# Substitutions in a minibinder against dihydroorotate dehydrogenase

The target is dihydroorotate dehydrogenase from Alphaproteobacteria.

Target sequence: MKLVFKICLYSEWQEAVNKGVYTGSALDLRDGFIHLSSSDQVIETAQLHFMNISDLLLVAVDPAGLDIRYEESRNGQMFPHLFSDLPVSAAVNVQPISMDADGVPIITADMLAAASA

Starting binder: MARLSWRERRAIMLEAYRELVEIAKENPGITPARFEEVARAIWEKRGYPFPGTAQAIINEVRQ

Predicted complex (target, then binder):
């Protein structure tokens, strides 16, 4: 199965687990959909948008049955956008994201491979 | 607990988001902790908790 990924705060995800759904960040609500990334997009997304943010999670999502539409965005690339709340039950793996000394989020190929296990 | 559609939530959040972005632009030296306080106050005034972290908005604005 080809997974898609959400980067969010631990506190956001904890609230989502309590409610059963993740309802999106301020930027998701601004844009009208939950921003997701493919495996080949998520590292750059973290570097561009998640600098200097602690307590991040990499949430791997099974897209089956979700209202995901691929739309042109950064650099003309097609990004998966979710036009609903994200059910917590669609998350198949959740991993913490550490920062390096420069505040850059660390997402490795091993993390992405482990999400598929 | 308000049960709003995505469209309704977005309309409210756009106003709050724009206010917060203006504060970030007007205060380039604002500390992350202070900016989080401001973000929470803006959202709380509208009856909602701030979703996520204001640092993400700083990253967006100050790119």
């Amino acid at each position: 199965m080809k997974l898609v990924f959400k980067i969010c705060l631990y506190s956001e995800w904890q609230e989502a687990v309590n409610k059963g759904v993740y309802t999106g960040s301020a930027l998701d609500l601004r844009d009208g959909f939950i921003h997701l990334s493919s495996s080949d997009q998520v590292i750059e997304t973290a570097q561009l948008h998640f600098m200097n943010i602690s307590d991040l999670l990499l949430v791997a999502v099974d897209p089956a049955g979700l209202d995901i539409r691929y739309e042109e965005s950064r650099n003309g690339q097609m990004f998966p956008h979710l036009f609903s709340d994200l059910p917590v039950s669609a998350a198949v793996n959740v991993q913490p994201i550490s920062m390096d000394a420069d505040g850059v989020p660390i997402i490795t190929a091993d993390m992405l491979a482990a999400a598929s296990a | 607990m308000a049960r709003l559609s995505w469209r309704e939530r977005r309309a409210i959040m756009l106003e709050a988001y724009r206010e917060l972005v203006e504060i970030a632009k007007e205060n380039p030296g604002i500390t992350p902790a202070r900016f989080e306080e401001v973000a929470r106050a803006i959202w709380e005034k509208r009856g909602y908790p701030f979703p996520g972290t204001a640092q993400a908005i700083i990253n967006e604005v100050r790119q």

All structures and binding effects here come from computation rather than experiment.

## Candidate 1: position 59

The first candidate has histidine in place of Asn59, in binder helix 3. The asparagine rests against target His49 and hydrogen-bonds to the backbone of target His49 and Met51.

The substitution is likely a setback, and the starting design remains the parent. No reliable bound arrangement emerges. The larger ring probably cannot reproduce the small amide's hydrogen bonds.

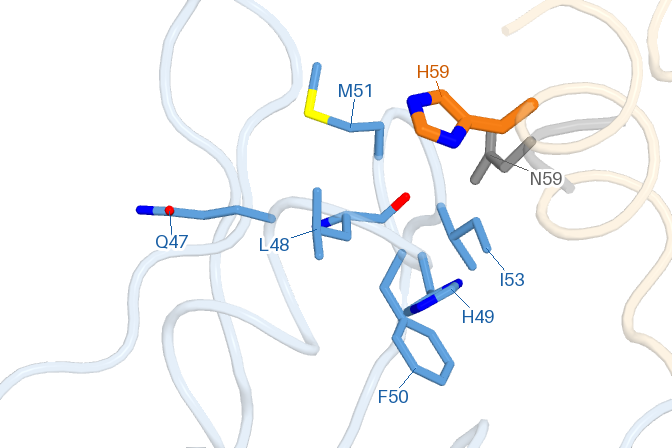
Histidine (orange) in place of Asn59 (gray), overlaid on the parent's pose, with target residues including His49 and Met51 in blue. The close-ups each come from a single predicted structure, whose polar contacts are dashed; only those that persist from model to model count as bonds in the text.

## Candidate 2: positions 50 and 53

The binder loop before helix 3 takes alanine in place of Phe50 and glutamate in place of Thr53. Phe50 touches target Ala26, and Thr53 meets target Leu9 and Ile53.

The pair is expected to lower affinity and is dropped. The binder's placement becomes uncertain. Removing an aromatic contact or putting a charge against hydrophobic residues could each be responsible.

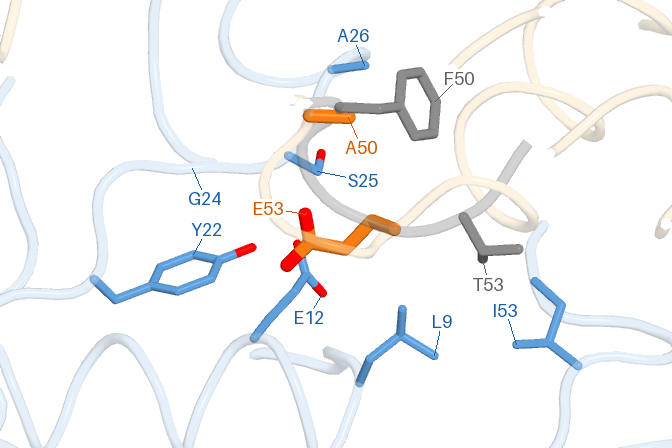
Alanine in place of Phe50 and glutamate in place of Thr53, overlaid on the parent's pose near target Leu9, Ala26 and Ile53.

## Candidate 3: positions 49 and 63

This candidate has glutamate in place of Pro49 and isoleucine in place of Gln63. Pro49, in a loop, has no lasting target contact, while the terminal Gln63 hydrogen-bonds to the backbone of target Leu48.

The variant is predicted to be better able to bind, and it becomes the parent. Glu49 finds no steady partner, and Ile63 grazes target Leu48 and His49. Binder Arg10 gains contact with target Asp31, while binder Pro51 loses its backbone hydrogen bond to target Ala26. These shifts do not clearly explain the gain.

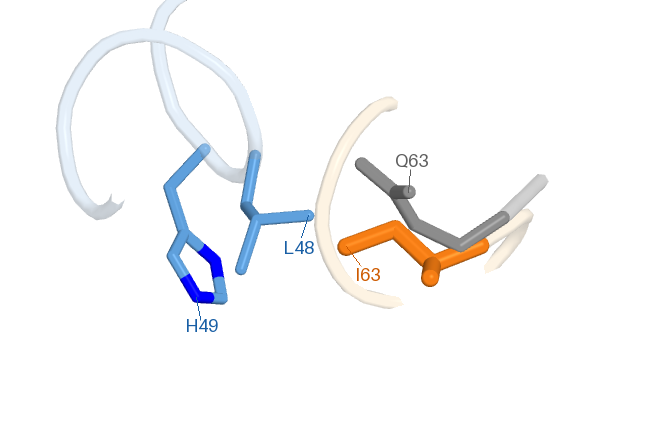
Isoleucine in place of Gln63, beside target Leu48 and His49.

## Candidate 4: positions 6 and 13

Binder helix 1 takes phenylalanine in place of Trp6 and histidine in place of Met13. Trp6 lies against target Thr23, Asp28, Leu29, Gly32, Phe33, Ile34 and Ser84, and hydrogen-bonds to target Asp85. Met13 touches target Leu29.

Were the binder to take on both, the predicted result would be improved binding, so both carry forward. Phe6 keeps the old contacts except Thr23 and Asp85, and His13 still meets Leu29. Binder Pro51 regains its bond to target Ala26, and binder Ile57 reaches target Leu27. The binder may seat better overall, though neither substitution can be credited alone.

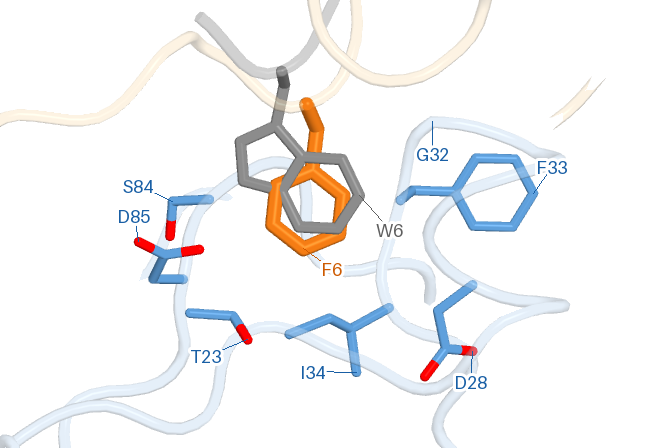
Phenylalanine in place of Trp6, near target Gly32, Phe33, Ile34 and Asp85.

## Candidate 5: positions 1 and 53

Next come tyrosine in place of Met1 and tryptophan in place of Thr53. The binder's first residue has no regular target partner, whereas Thr53 sits against target Leu9 and Ile53.

The pair is likely a large setback and is not kept. No dependable complex is predicted. Tryptophan may be too bulky for the threonine's site, although Tyr1 could contribute.

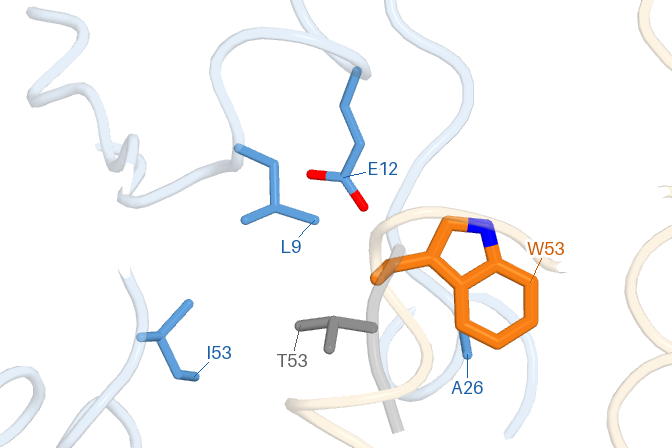
Tryptophan in place of Thr53, near target Leu9, Glu12, Ala26 and Ile53.

## Candidate 6: position 51

The binder loop takes lysine in place of Pro51. The proline touches target Ser25, Ala26 and Leu29, and its backbone hydrogen-bonds to that of Ala26.

Lysine here is expected to raise affinity greatly, and this candidate becomes the parent. Lys51 keeps the Ser25 contact and backbone bond and adds a salt bridge to target Glu15, despite the nearby positive charge of target Lys19. Binder His13, Trp43 and Asn59 gain packing against target Arg30, Ala26 and Met51, respectively. Binder Phe6 leaves target Leu29, and binder Arg9 loses its salt bridge to target Asp85. The new charge pair probably drives the gain, perhaps helped by freeing the loop from proline's rigid ring.

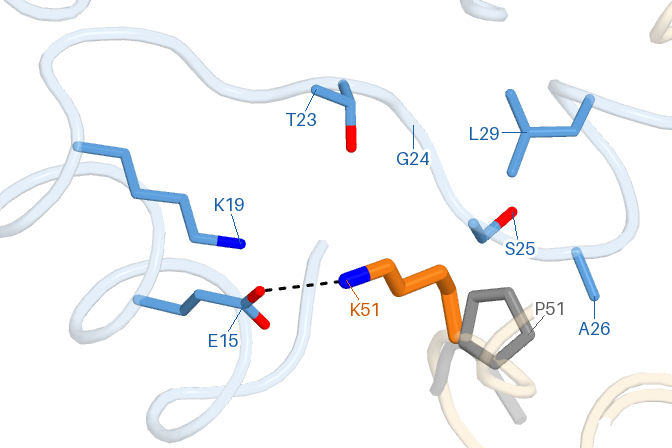
Lysine in place of Pro51, near target Glu15, Lys19, Ser25 and Ala26.

## Candidate 7: positions 49 and 55

This candidate has tyrosine in place of Glu49 and asparagine in place of Gln55. Glu49 lies near the similarly charged target Glu15, and Gln55, in helix 3, contacts target Asn52 and Ile53.

The variant is predicted to be far less able to bind, and the parent stands. Its binding mode is unresolved. Any relief of repulsion may be outweighed by tyrosine's bulk or asparagine's shorter reach.

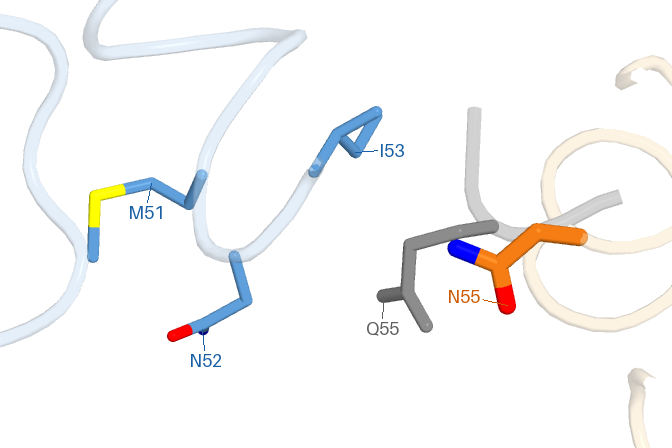
Asparagine in place of Gln55, near target Met51, Asn52 and Ile53.

## Candidate 8: position 51

The substitution is arginine in place of Lys51, which pairs with target Glu15, touches target Ser25 and shares a backbone hydrogen bond with target Ala26.

With arginine, the modelled result would be weaker binding, so lysine stays. Arg51 keeps these interactions and is likewise close to target Lys19. However, binder His13 loses its packing against target Arg30, as does binder Asn59 against target Met51. Positive charge alone seems insufficient, and the broader guanidinium group may shift the binder.

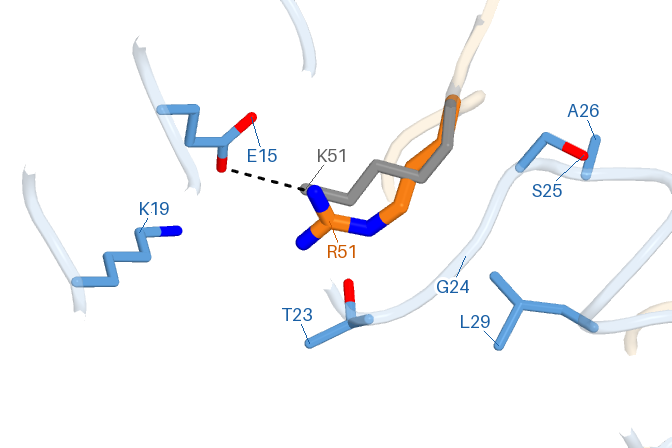
Arginine in place of Lys51, near target Glu15, Lys19, Ser25 and Ala26.

## Candidate 9: position 10

Binder helix 1 takes tyrosine in place of Arg10. The arginine lies along target Arg30, Asp31 and Gly32 and hydrogen-bonds to the backbone of Arg30 and Asp31.

Tyrosine is likely a setback and is set aside. It only brushes target Leu29, Arg30 and Gly32, and binder His13 loses contact with Arg30. A rigid phenol probably cannot replace arginine's flexible reach to backbone carbonyls.

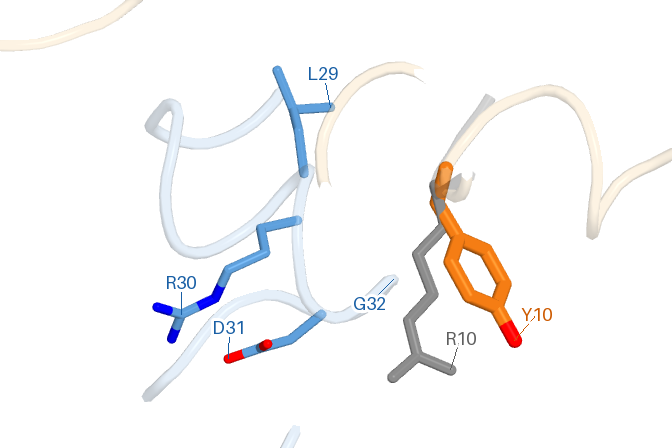
Tyrosine in place of Arg10, beside target Leu29 through Gly32.

## Candidate 10: positions 10 and 55

Here the binder has glutamate in place of Arg10 and methionine in place of Gln55. Arg10 bonds to the backbone of target Arg30 and Asp31, and Gln55 meets target Asn52 and Ile53.

Together they are expected to lower affinity sharply, and neither is kept. The binder cannot be placed reliably. Glutamate's carboxylate cannot donate hydrogen bonds and may be repelled by target Asp31, while methionine's share of the loss is unknown.

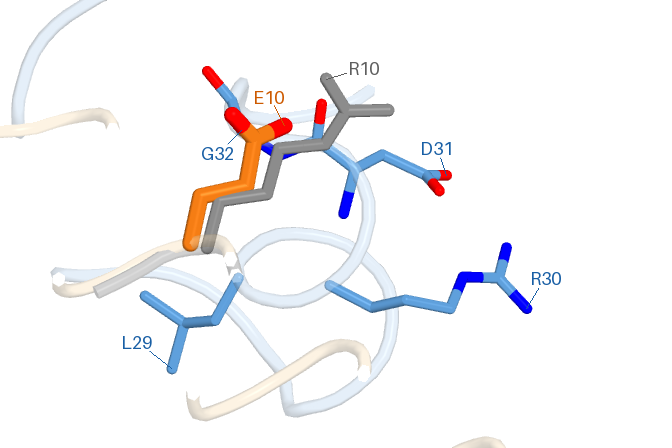
Glutamate in place of Arg10, overlaid on the parent's pose beside target Leu29 through Gly32.

## Candidate 11: position 13

This candidate has valine in place of His13, the helix 1 residue resting on target Leu29 and Arg30.

The valine variant is predicted to be far less able to bind, so histidine stays. No trustworthy interface emerges. Short, branched valine may fail to span those target residues, and it is also a relatively poor helix former.

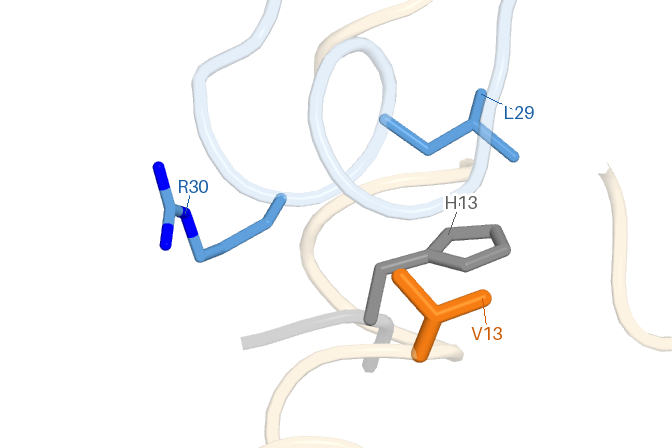
Valine in place of His13, beside target Leu29 and Arg30.

## Candidate 12: positions 13 and 63

The substitutions are leucine in place of His13 and methionine in place of Ile63. His13 contacts target Leu29 and Arg30, and Ile63 contacts target Leu48 and His49.

Were the binder to adopt both, the computed result would be a large loss of binding, so the parent is unchanged. Met63 preserves the terminal contacts, but Leu13 merely skims Leu29. Binder Phe6 gains target Asp28, Leu29 and Ile34. Meanwhile binder Arg10 loses its bond to target Asp31, and binder Trp43 and Gln55 part from target Ala26 and Asn52, respectively. Poorer packing at position 13 is a plausible cause, though it is not isolated.

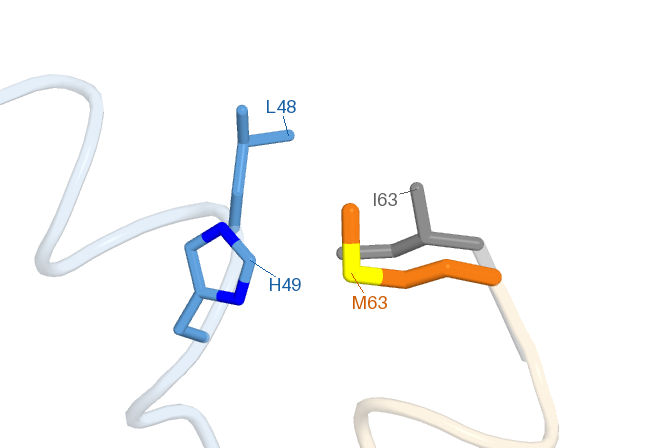
Methionine in place of Ile63, beside target Leu48 and His49.

## Candidate 13: positions 43 and 63

The binder takes valine in place of Trp43 and tyrosine in place of Ile63. Trp43 reaches from helix 2 to target Ala26, while Ile63 lies against target Leu48 and His49.

This combination is likely a major setback and is discarded. Its contacts cannot be assigned with confidence. Valine may leave a cavity where the indole sits in the parent, or tyrosine may crowd the terminal site.

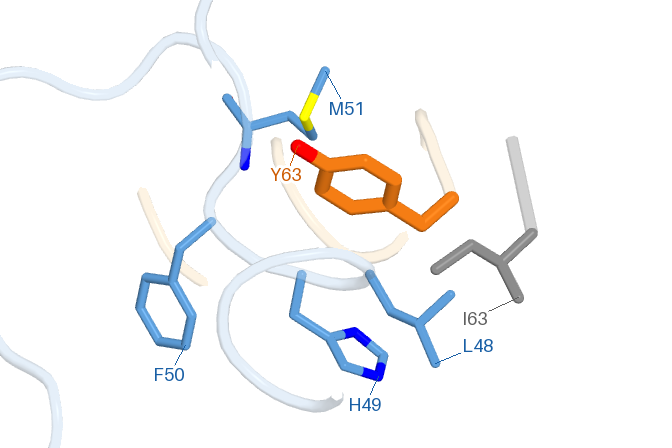
Tyrosine in place of Ile63, overlaid on the parent's pose near target Leu48 through Met51.

## Candidate 14: positions 13 and 63

This candidate has glutamine in place of both His13, which touches target Leu29 and Arg30, and Ile63, which touches target Leu48 and His49.

The pair is expected to lower affinity substantially and does not carry forward. The bound orientation is uncertain. Because the starting design accommodates Gln63, losing the histidine ring seems the likelier cause.

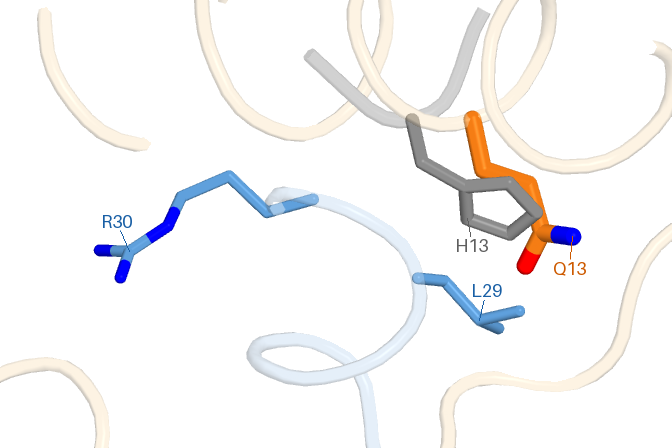
Glutamine in place of His13, beside target Leu29 and Arg30.

## Candidate 15: positions 13 and 43

Next are asparagine in place of His13 and glutamate in place of Trp43. The histidine meets target Leu29 and Arg30, and the tryptophan meets target Ala26.

The variant is predicted to be much less able to bind, and the parent stands. No convincing complex appears. Both substitutions trade rings for smaller polar groups, which may cost packing at the interface or within the binder.

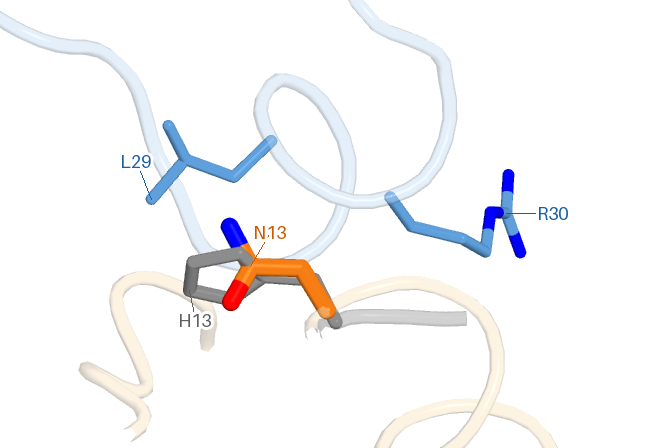
Asparagine in place of His13, beside target Leu29 and Arg30.

## Candidate 16: positions 13 and 17

Binder helix 1 takes tyrosine in place of His13 and isoleucine in place of Tyr17. His13 touches target Leu29 and Arg30. Tyr17 lies against target Leu27 and Arg30 and hydrogen-bonds to the latter.

With both, the expected result would be a steep loss of binding, so neither is retained. The binder's position is poorly defined. Isoleucine cannot supply the side-chain hydrogen bond, and tyrosine may be too large for position 13.

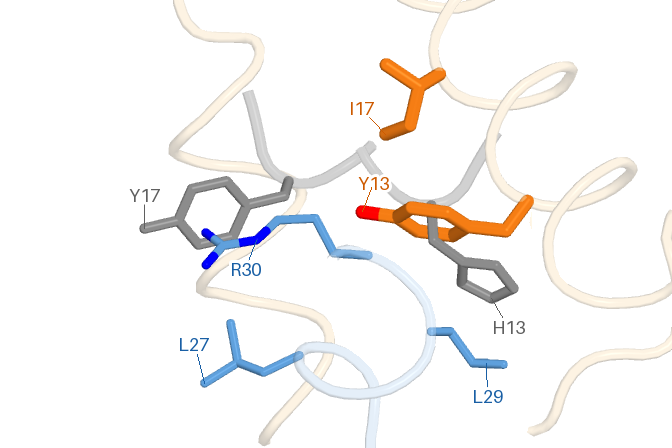
Tyrosine in place of His13 and isoleucine in place of Tyr17, near target Leu27, Leu29 and Arg30.

## Candidate 17: position 54

The substitution is glycine in place of Ala54, a residue of binder helix 3 with no persistent target contact.

Glycine is likely a large setback, and alanine stays. Gly54 also has no steady partner. Binder Glu60 gains a hydrogen bond to target His49, but binder His13 and Asn59 lose packing against target Arg30 and Met51, respectively. Glycine may loosen the helix and disturb the interface indirectly.

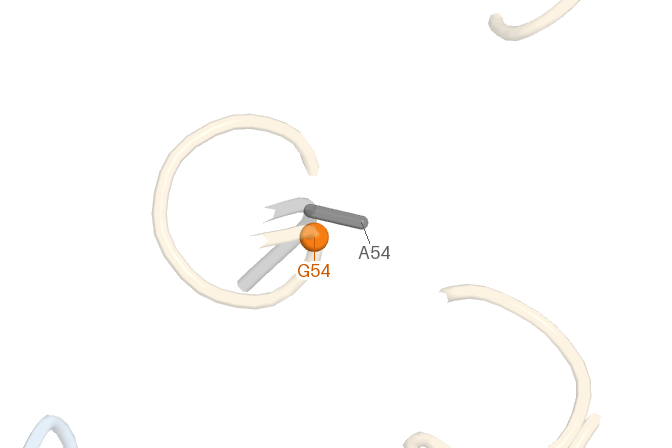
Glycine in place of Ala54, with no target residue near enough to be drawn.

## The best design

Candidate 6 is the best overall and is predicted to bind far better than the starting design. Its retained substitutions give it Phe6, His13, Glu49, Lys51 and Ile63.

Final binder: MARLSFRERRAIHLEAYRELVEIAKENPGITPARFEEVARAIWEKRGYEFKGTAQAIINEVRI

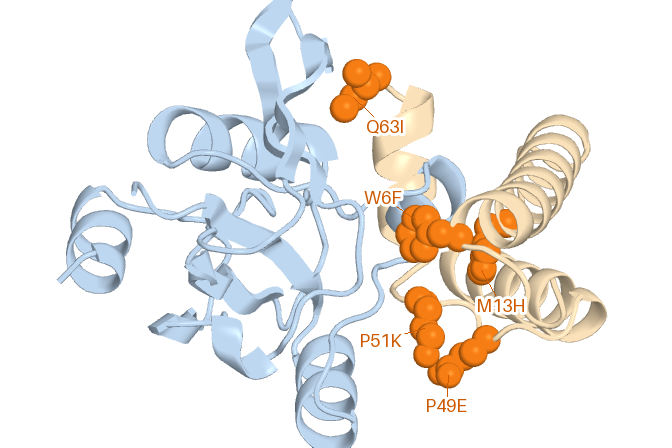
The final complex, with the target pale blue, the binder pale orange and side chains that differ from the start as orange spheres.

## What this target wants from a binder

The predictions favor a binder that surrounds target Ser25 through Gly32. On binder helix 1, that means Arg10 donating hydrogen bonds to the target backbone, His13 spanning target Leu29 and Arg30, and Tyr17 meeting target Leu27 and Arg30. Binder Leu14 adds packing against Arg30, and binder Glu60 forms a salt bridge with it. Phe6 and Ile63 offer nonpolar contacts, though each is supported only as part of a pair.

The clearest single gain is lysine at binder position 51, opposite target Glu15, where it outperforms both proline and arginine. The favored design also keeps aromatic Trp43 and Phe50 against target Ala26, and small, uncharged Thr53 against target Leu9 and Ile53. The amides Gln55 and Asn59 engage the target stretch from His49 to Ile53.

The predictions disfavor tyrosine at binder position 10, valine at 13, histidine at 59 and glycine at 54, even though that last position lacks steady target contact. Paired substitutions also caution against charge or bulk at 53, smaller residues at 43 and every other replacement tried for His13.